# Mutating a helical minibinder against ribosomal protein bS20

The surface that this binder covered was mostly helical and rich in arginine and lysine, with a short loop offering nonpolar side chains and exposed backbone. It belongs to small ribosomal subunit protein bS20 from a Clostridiales bacterium, and the 86-residue minibinder lay against it with two helices.

Target sequence: MVNIKSAAKRARKAAELARRNSSLRSKCRTMVRRFNDLLRQDPSEAEKFFPNVSSALDKAVKKGAIHRNTAARKKSRLARLLHARLEEASGAEREPAQG

Starting binder: MESLSESESSEERRQRLQRIIDILWDQYLNVSVQLNAYERLLKRLKKNGRADSPEARRYLRILKKLSKEAGKIDEQIERAEEELIA

Predicted structure:
Amino acid sequence: MVNIKSAAKRARKAAELARRNSSLRSKCRTMVRRFNDLLRQDPSEAEKFFPNVSSALDKAVKKGAIHRNTAARKKSRLARLLHARLEEASGAEREPAQG
Amino acid sequence: MESLSESESSEERRQRLQRIIDILWDQYLNVSVQLNAYERLLKRLKKNGRADSPEARRYLRILKKLSKEAGKIDEQIERAEEELIA
């Protein structure tokens, strides 16, 4: 049987952790947003910025803001998007550039 | 081009999508905290030679459910991120 105070303490602790990690998530979202902007504008600059995004995600994992599996998936997906955009820029595209 | 200035600009759409992503990541964080907690409890049981205990089986079931929830949230985040880039 879970004590009422014990359950309340766990809920408060979880909320406190969520609030503290909100800043880390915001940093990750900011870094990912910049990366996505660079993917649209200049994939070569996105490539240079990717380590910064990866580092922010790794920090969030260390602090418990993001589970390690989510960070791994996000890094893999961002790398795939980068590869696709670099492939388009190098002329290995599957579809022509037109409006 | 479409008549973009009438309802939602590209900037407003990106802000809306980012807000959705923030909400989803907050939900994922709550699941992630629980995942980390139960993984630690399970690791402790294994360290103490109780990997076959009823408690270990319960923690595994909880972890499986939480992982499935995390996967669903992750898919929603991915769709929103795809829209941000599009």

All structures and binding effects described here were computed, and none was measured. Each candidate was built on the best design so far, called the parent sequence, and compared with it. Mutations always refer to the binder.

## R14I

R14I left computed binding about the same. Arg14, in the binder's first helix, had sat near the like charge of target Arg40, and isoleucine rested against that residue instead. Removing the apparent repulsion brought no clear gain, and the mutation was not kept.

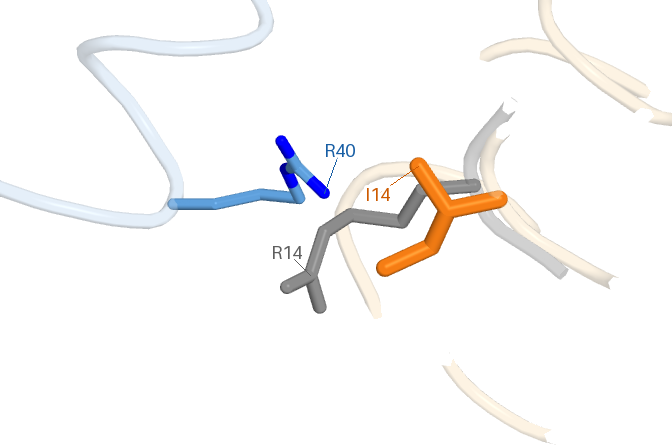
R14I beside target Arg40, with the old binder laid onto the new pose; the old side chain is gray, the new one orange and the target blue. These views use one predicted model apiece and draw its polar contacts as dashes; the text follows the consensus of the predictions, so the two can differ.

## E39M+E78P

With E39M+E78P, the modelled interaction got weaker, and the pair was dropped. Binder Glu39 had made a hydrogen bond to target His67 and a salt bridge to Arg68, while Glu78, in the second helix, had lain against target Arg77. The candidate had no reliable pose. Methionine lacks the charge and proline tends to disrupt helices, so either could have been responsible.

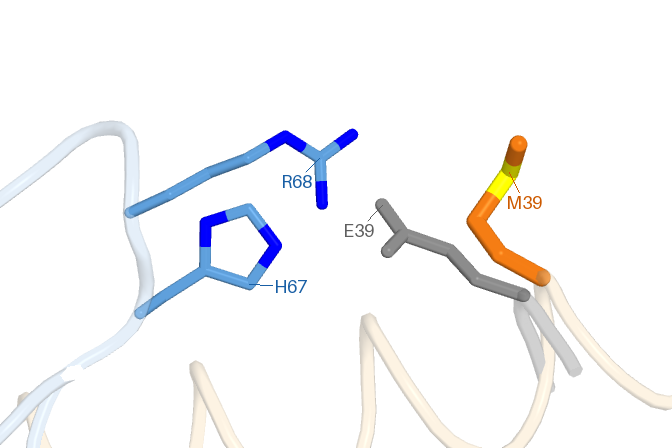
E39M near target His67 and Arg68, overlaid on the parent's pose.

## D22L+E39D

D22L+E39D scored below the parent sequence in predicted binding and was discarded. Leucine could not replace the salt bridge from binder Asp22 to target Arg29, and the shorter Asp39 may have fallen short of target His67 and Arg68. With the binder's placement uncertain, both explanations remained guesses.

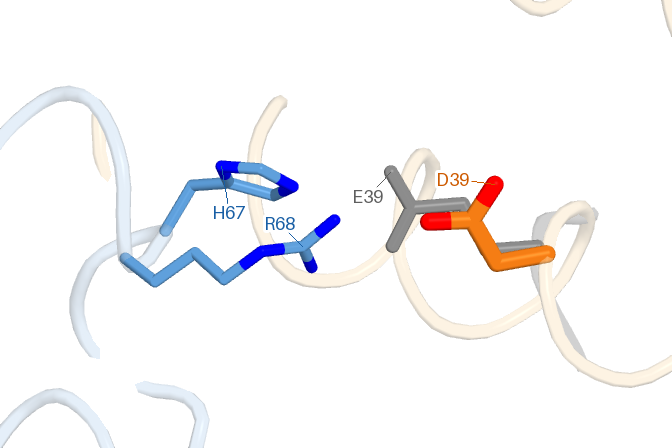
E39D near target His67 and Arg68, overlaid on the parent's pose.

## D74E

Computed binding hardly moved with D74E. Asp74, in the binder's second helix, had formed a salt bridge with target Arg73, whereas the longer glutamate only grazed Thr70 and Arg73. That pairing seemed dispensable in this pose, but aspartate stayed.

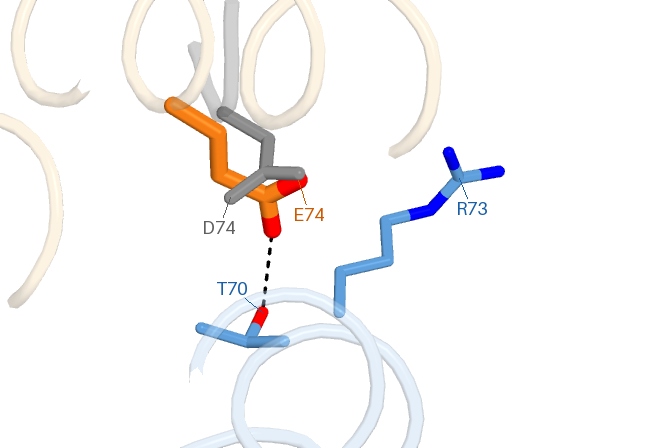
D74E with target Thr70 and Arg73.

## E78K

E78K was predicted to bind about as well as the parent sequence and was not adopted. Lysine only brushed target Arg77, where glutamate had packed, and the pose shifted. Binder Trp25 traded target Cys28 for Thr70, and binder Glu39 lost its salt bridge to target Arg68. The contacts did not explain why these changes cost so little.

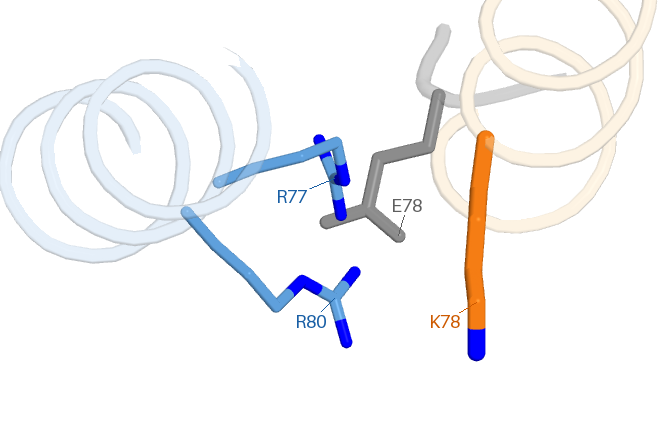
E78K with target Arg77 and Arg80.

## L29Y+E81R

L29Y+E81R was predicted to bind more weakly and was set aside. Binder Leu29 had nestled among target Ala18, Asn21, Arg25 and Ala65, and binder Glu81 had paired with target Lys74. No dependable pose emerged. Tyrosine may have crowded its site, or arginine may have been repelled by the basic surface.

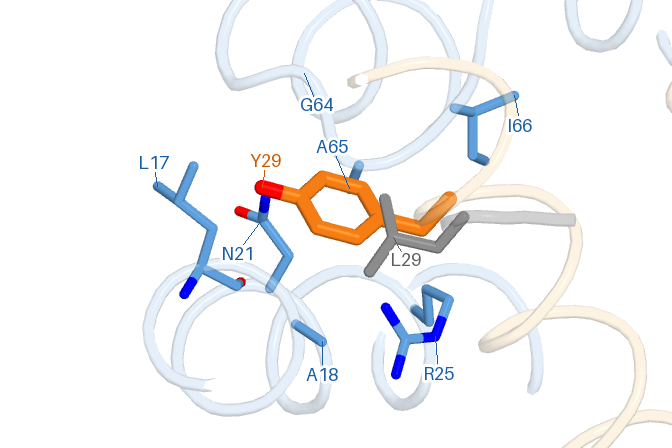
L29Y overlaid on the parent's pose, among target residues including Ala18, Asn21, Arg25 and Ala65.

## W25F+E39K

Computed binding went down with W25F+E39K, so neither mutation was kept. Binder Trp25 had spread its ring across target Arg25, Cys28, Arg29 and Lys74. Phenylalanine offers less surface, and Lys39 would bring a positive charge toward target Arg68. The candidate could not be placed with confidence, and the two effects could not be separated.

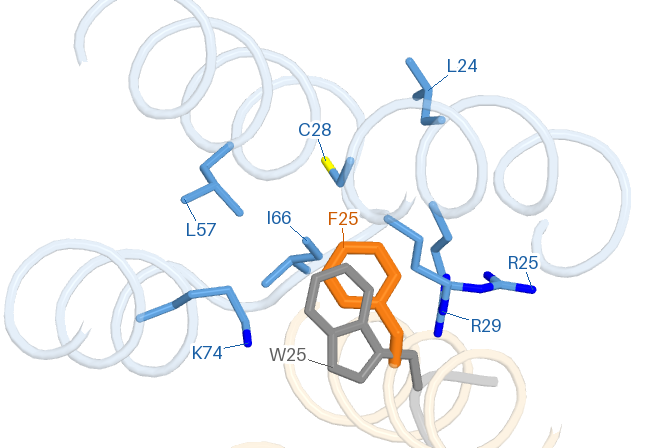
W25F overlaid on the parent's pose, near target residues including Arg25, Cys28, Arg29 and Lys74.

## E82Q

E82Q made little difference to the modelled interaction and was not retained. Binder Glu82 had no consistent partner, and glutamine merely skimmed target Leu81, suggesting a peripheral position. Elsewhere, binder Asp22 gained a salt bridge to target Arg33 and binder Trp25 reached target Val32, without evident benefit.

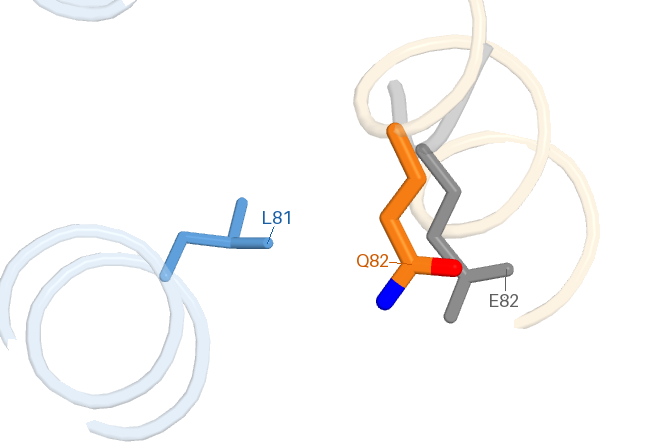
E82Q beside target Leu81, with the old binder laid onto the new pose.

## E39A

E39A weakened the modelled interaction and was rejected. Alanine can neither hydrogen-bond to target His67 nor pair with Arg68, and the candidate lacked a trustworthy pose. As a single mutation, it showed that losing Glu39 could be enough to lower predicted binding, though it did not clear the mutations previously combined with changes here.

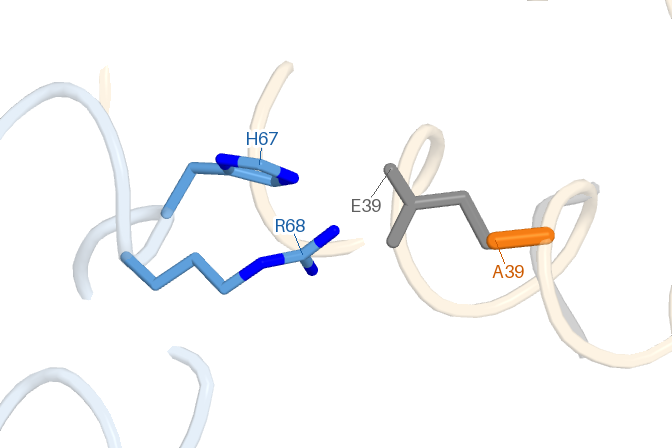
E39A near target His67 and Arg68, overlaid on the parent's pose.

## I85L

Predicted binding stayed level with I85L. Near the end of the binder's second helix, isoleucine had rested on target Asn36; leucine made only glancing contact with Asn36, Arg40 and Arg85. Binder Trp25 also lost touch with target Cys28. The exact shape at this edge seemed unimportant, and Ile85 remained.

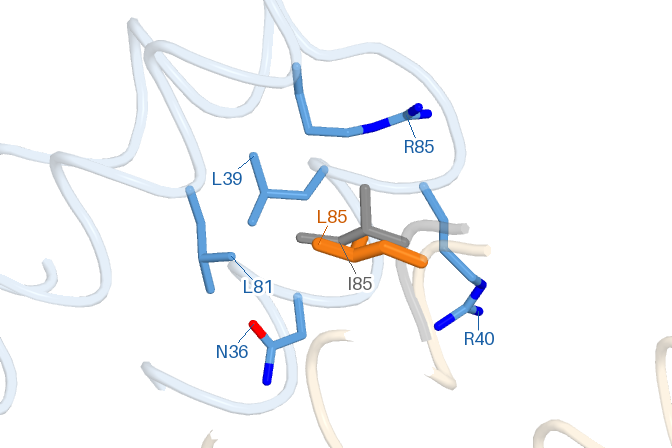
I85L near target Asn36, Leu39, Arg40, Leu81 and Arg85, with the old binder laid onto the new pose.

## S67D+E81D

Computed binding went up sharply with S67D+E81D, which became the parent sequence. Binder Ser67 had lacked a regular partner, but aspartate hydrogen-bonded to target Asn69 and formed a salt bridge with Arg73. Binder Asp81 gave up the glutamate's pairing with target Lys74 for one with Arg77, and also packed against and hydrogen-bonded to target Asn36.

The pose shifted as well. Binder Trp25 exchanged target Cys28 for Val32, binder Tyr28 hydrogen-bonded to the backbone of target Thr70, and binder Glu78 paired with target Arg80. Short acidic side chains plausibly suited this arginine-lined face, but neither mutation could be credited alone.

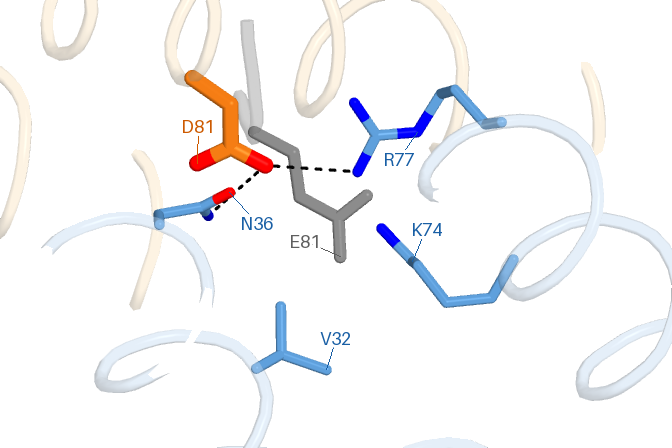
E81D with target Val32, Asn36, Lys74 and Arg77.

## E39Q

E39Q was predicted to bind much more weakly than the new parent sequence and was dropped. Glutamate had packed against and hydrogen-bonded to target His67 while pairing with Arg68. Glutamine kept only a faint contact with His67. Since the two side chains are nearly the same size, the carboxylate was probably what mattered.

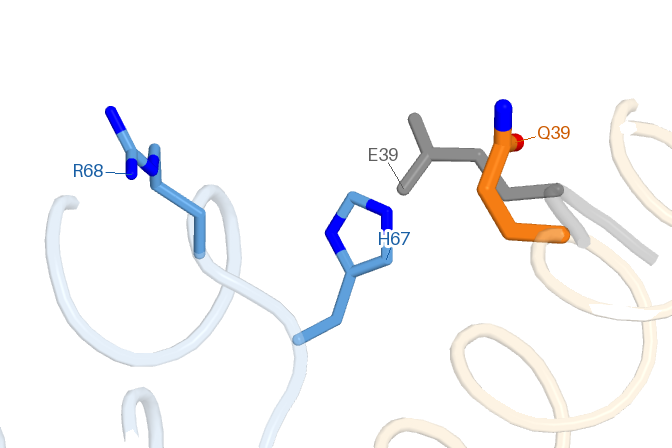
E39Q with target His67 and Arg68.

## L35M

The modelled interaction got stronger with L35M, and the mutation was carried forward. Both leucine and methionine, in the binder's first helix, lay against target His67. The flexible, unbranched methionine may have fitted the ring better, although the unchanged partner offered no direct explanation.

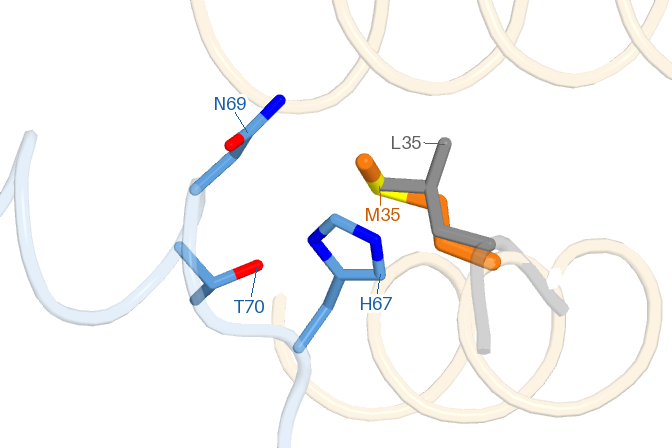
L35M with target His67, Asn69 and Thr70.

## M35Q+G71Q

M35Q+G71Q scored far below the parent sequence in predicted binding and was discarded. Binder Gln35 still met target His67, while Gln71 pressed on target Arg73, which glycine had only skirted along with Arg77.

Binder Leu29 and Ser32 gained packing on target Ile66 and His67, respectively. However, Ser32 lost its packing on target Thr70, binder Val33 left target Arg25, and binder Asp67 lost a backbone hydrogen bond with target Arg73. Polarity at position 35 or bulk at position 71 could have caused the decline.

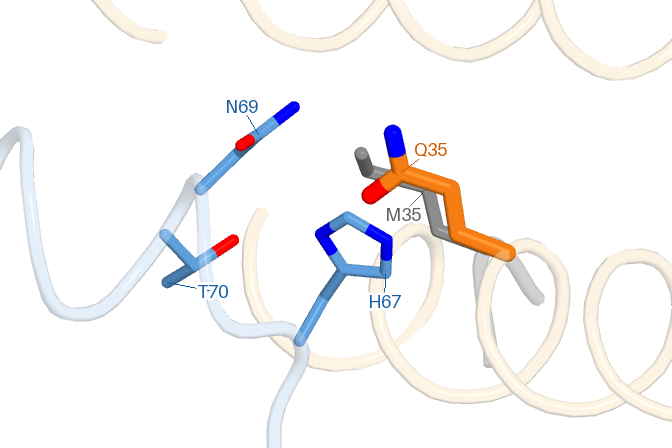
M35Q with target His67, Asn69 and Thr70.

## N36V

N36V was predicted to bind more tightly and joined the parent sequence. Binder Asn36 had hydrogen-bonded to the backbone of target Gly64 and Ile66 and touched His67. Valine gave up those bonds and packed against both Ile66 and His67. Nonpolar contact with this loop was apparently worth more, perhaps because burying an amide carries a cost in lost hydration.

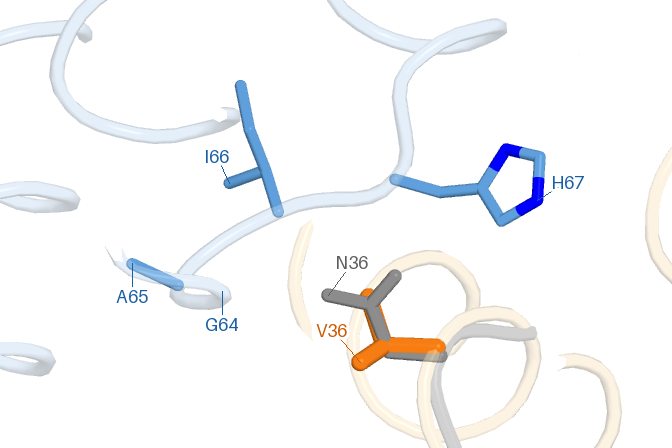
N36V beside target Gly64, Ala65, Ile66 and His67.

## D67H

D67H sent computed binding down steeply, so aspartate stayed. The binder's new histidine kept a hydrogen bond to target Asn69 and packed against it, but the salt bridge to Arg73 disappeared. This suggested that negative charge mattered here, though the bulkier ring may also have contributed.

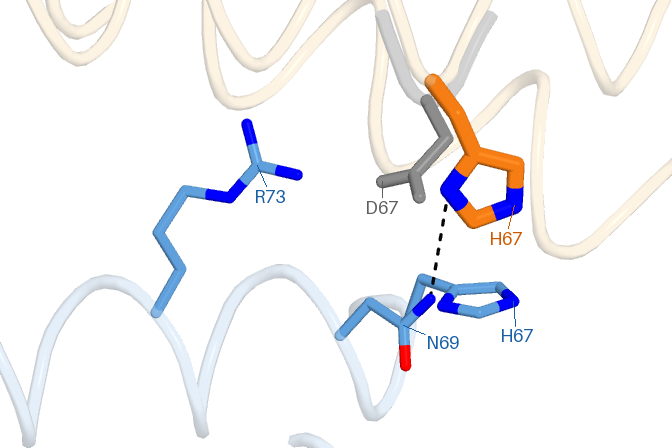
D67H with target His67, Asn69 and Arg73.

## G71A

G71A left the modelled interaction essentially unchanged and was not kept. Where binder Gly71 had made only light contact, alanine packed on target Arg73 and formed a backbone hydrogen bond with Arg77. There seemed to be room for a methyl group, but the added contacts brought no clear gain.

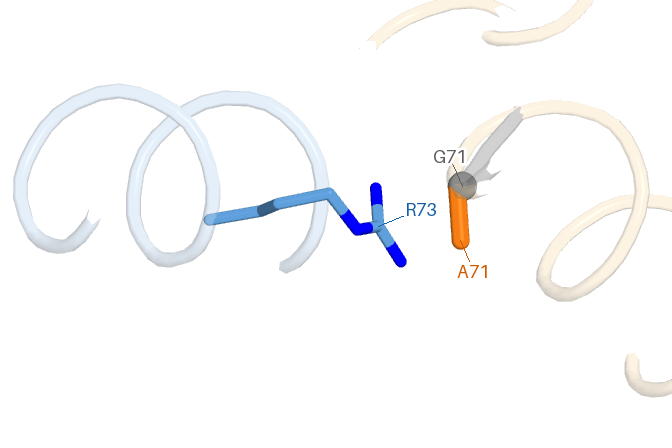
G71A with target Arg73.

## L29F

L29F was predicted to bind much like the parent sequence, and leucine was retained. In this pose binder Leu29 lay against target Arg25, and phenylalanine extended the contact to Arg29 and Ile66. An aromatic ring was therefore tolerated, although that did not settle tyrosine's role in the earlier pair, which had a different parent sequence.

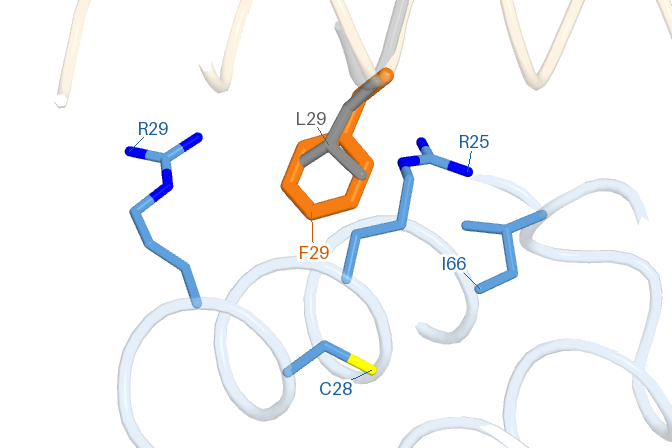
L29F with target Arg25, Cys28, Arg29 and Ile66.

## The resulting design

The best design carried L35M+N36V+S67D+E81D. It was predicted to bind far more tightly than the starting binder, with a confidently modelled interface.

Final sequence: MESLSESESSEERRQRLQRIIDILWDQYLNVSVQMVAYERLLKRLKKNGRADSPEARRYLRILKKLDKEAGKIDEQIERADEELIA

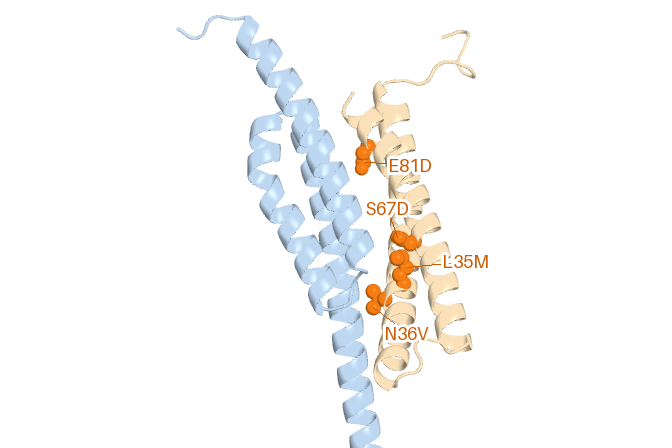
The final complex, with the target in pale blue, the binder in pale orange and side chains that differ from the start as orange spheres.

## What this target wants from a binder

The predictions favored well-placed acids beside nonpolar packing. The clearest preferences were for binder Glu39, facing target His67 and Arg68, and binder Asp67, facing target Asn69 and Arg73. Binder Asp81 hydrogen-bonded to target Asn36 in the final model, but its own contribution was never isolated. Against the target's Ile66 and His67 loop, the predictions favored methionine at binder position 35 and valine at 36.

Binder Trp25, Tyr28 and Ser32 also lined the interface, and the binder's Asp22, Asp26, Asp74 and Glu78 paired with basic target residues. Of these, only positions 74 and 78 were varied alone, with little predicted effect and before the pose shifted with S67D+E81D. Single mutations at binder positions 14, 29, 71, 82 and 85 were similarly neutral.

The predictions argued most clearly against removing the negative charge at binder position 39 or 67, even when the replacement could still form hydrogen bonds, and against introducing glutamine at 35 and 71 together.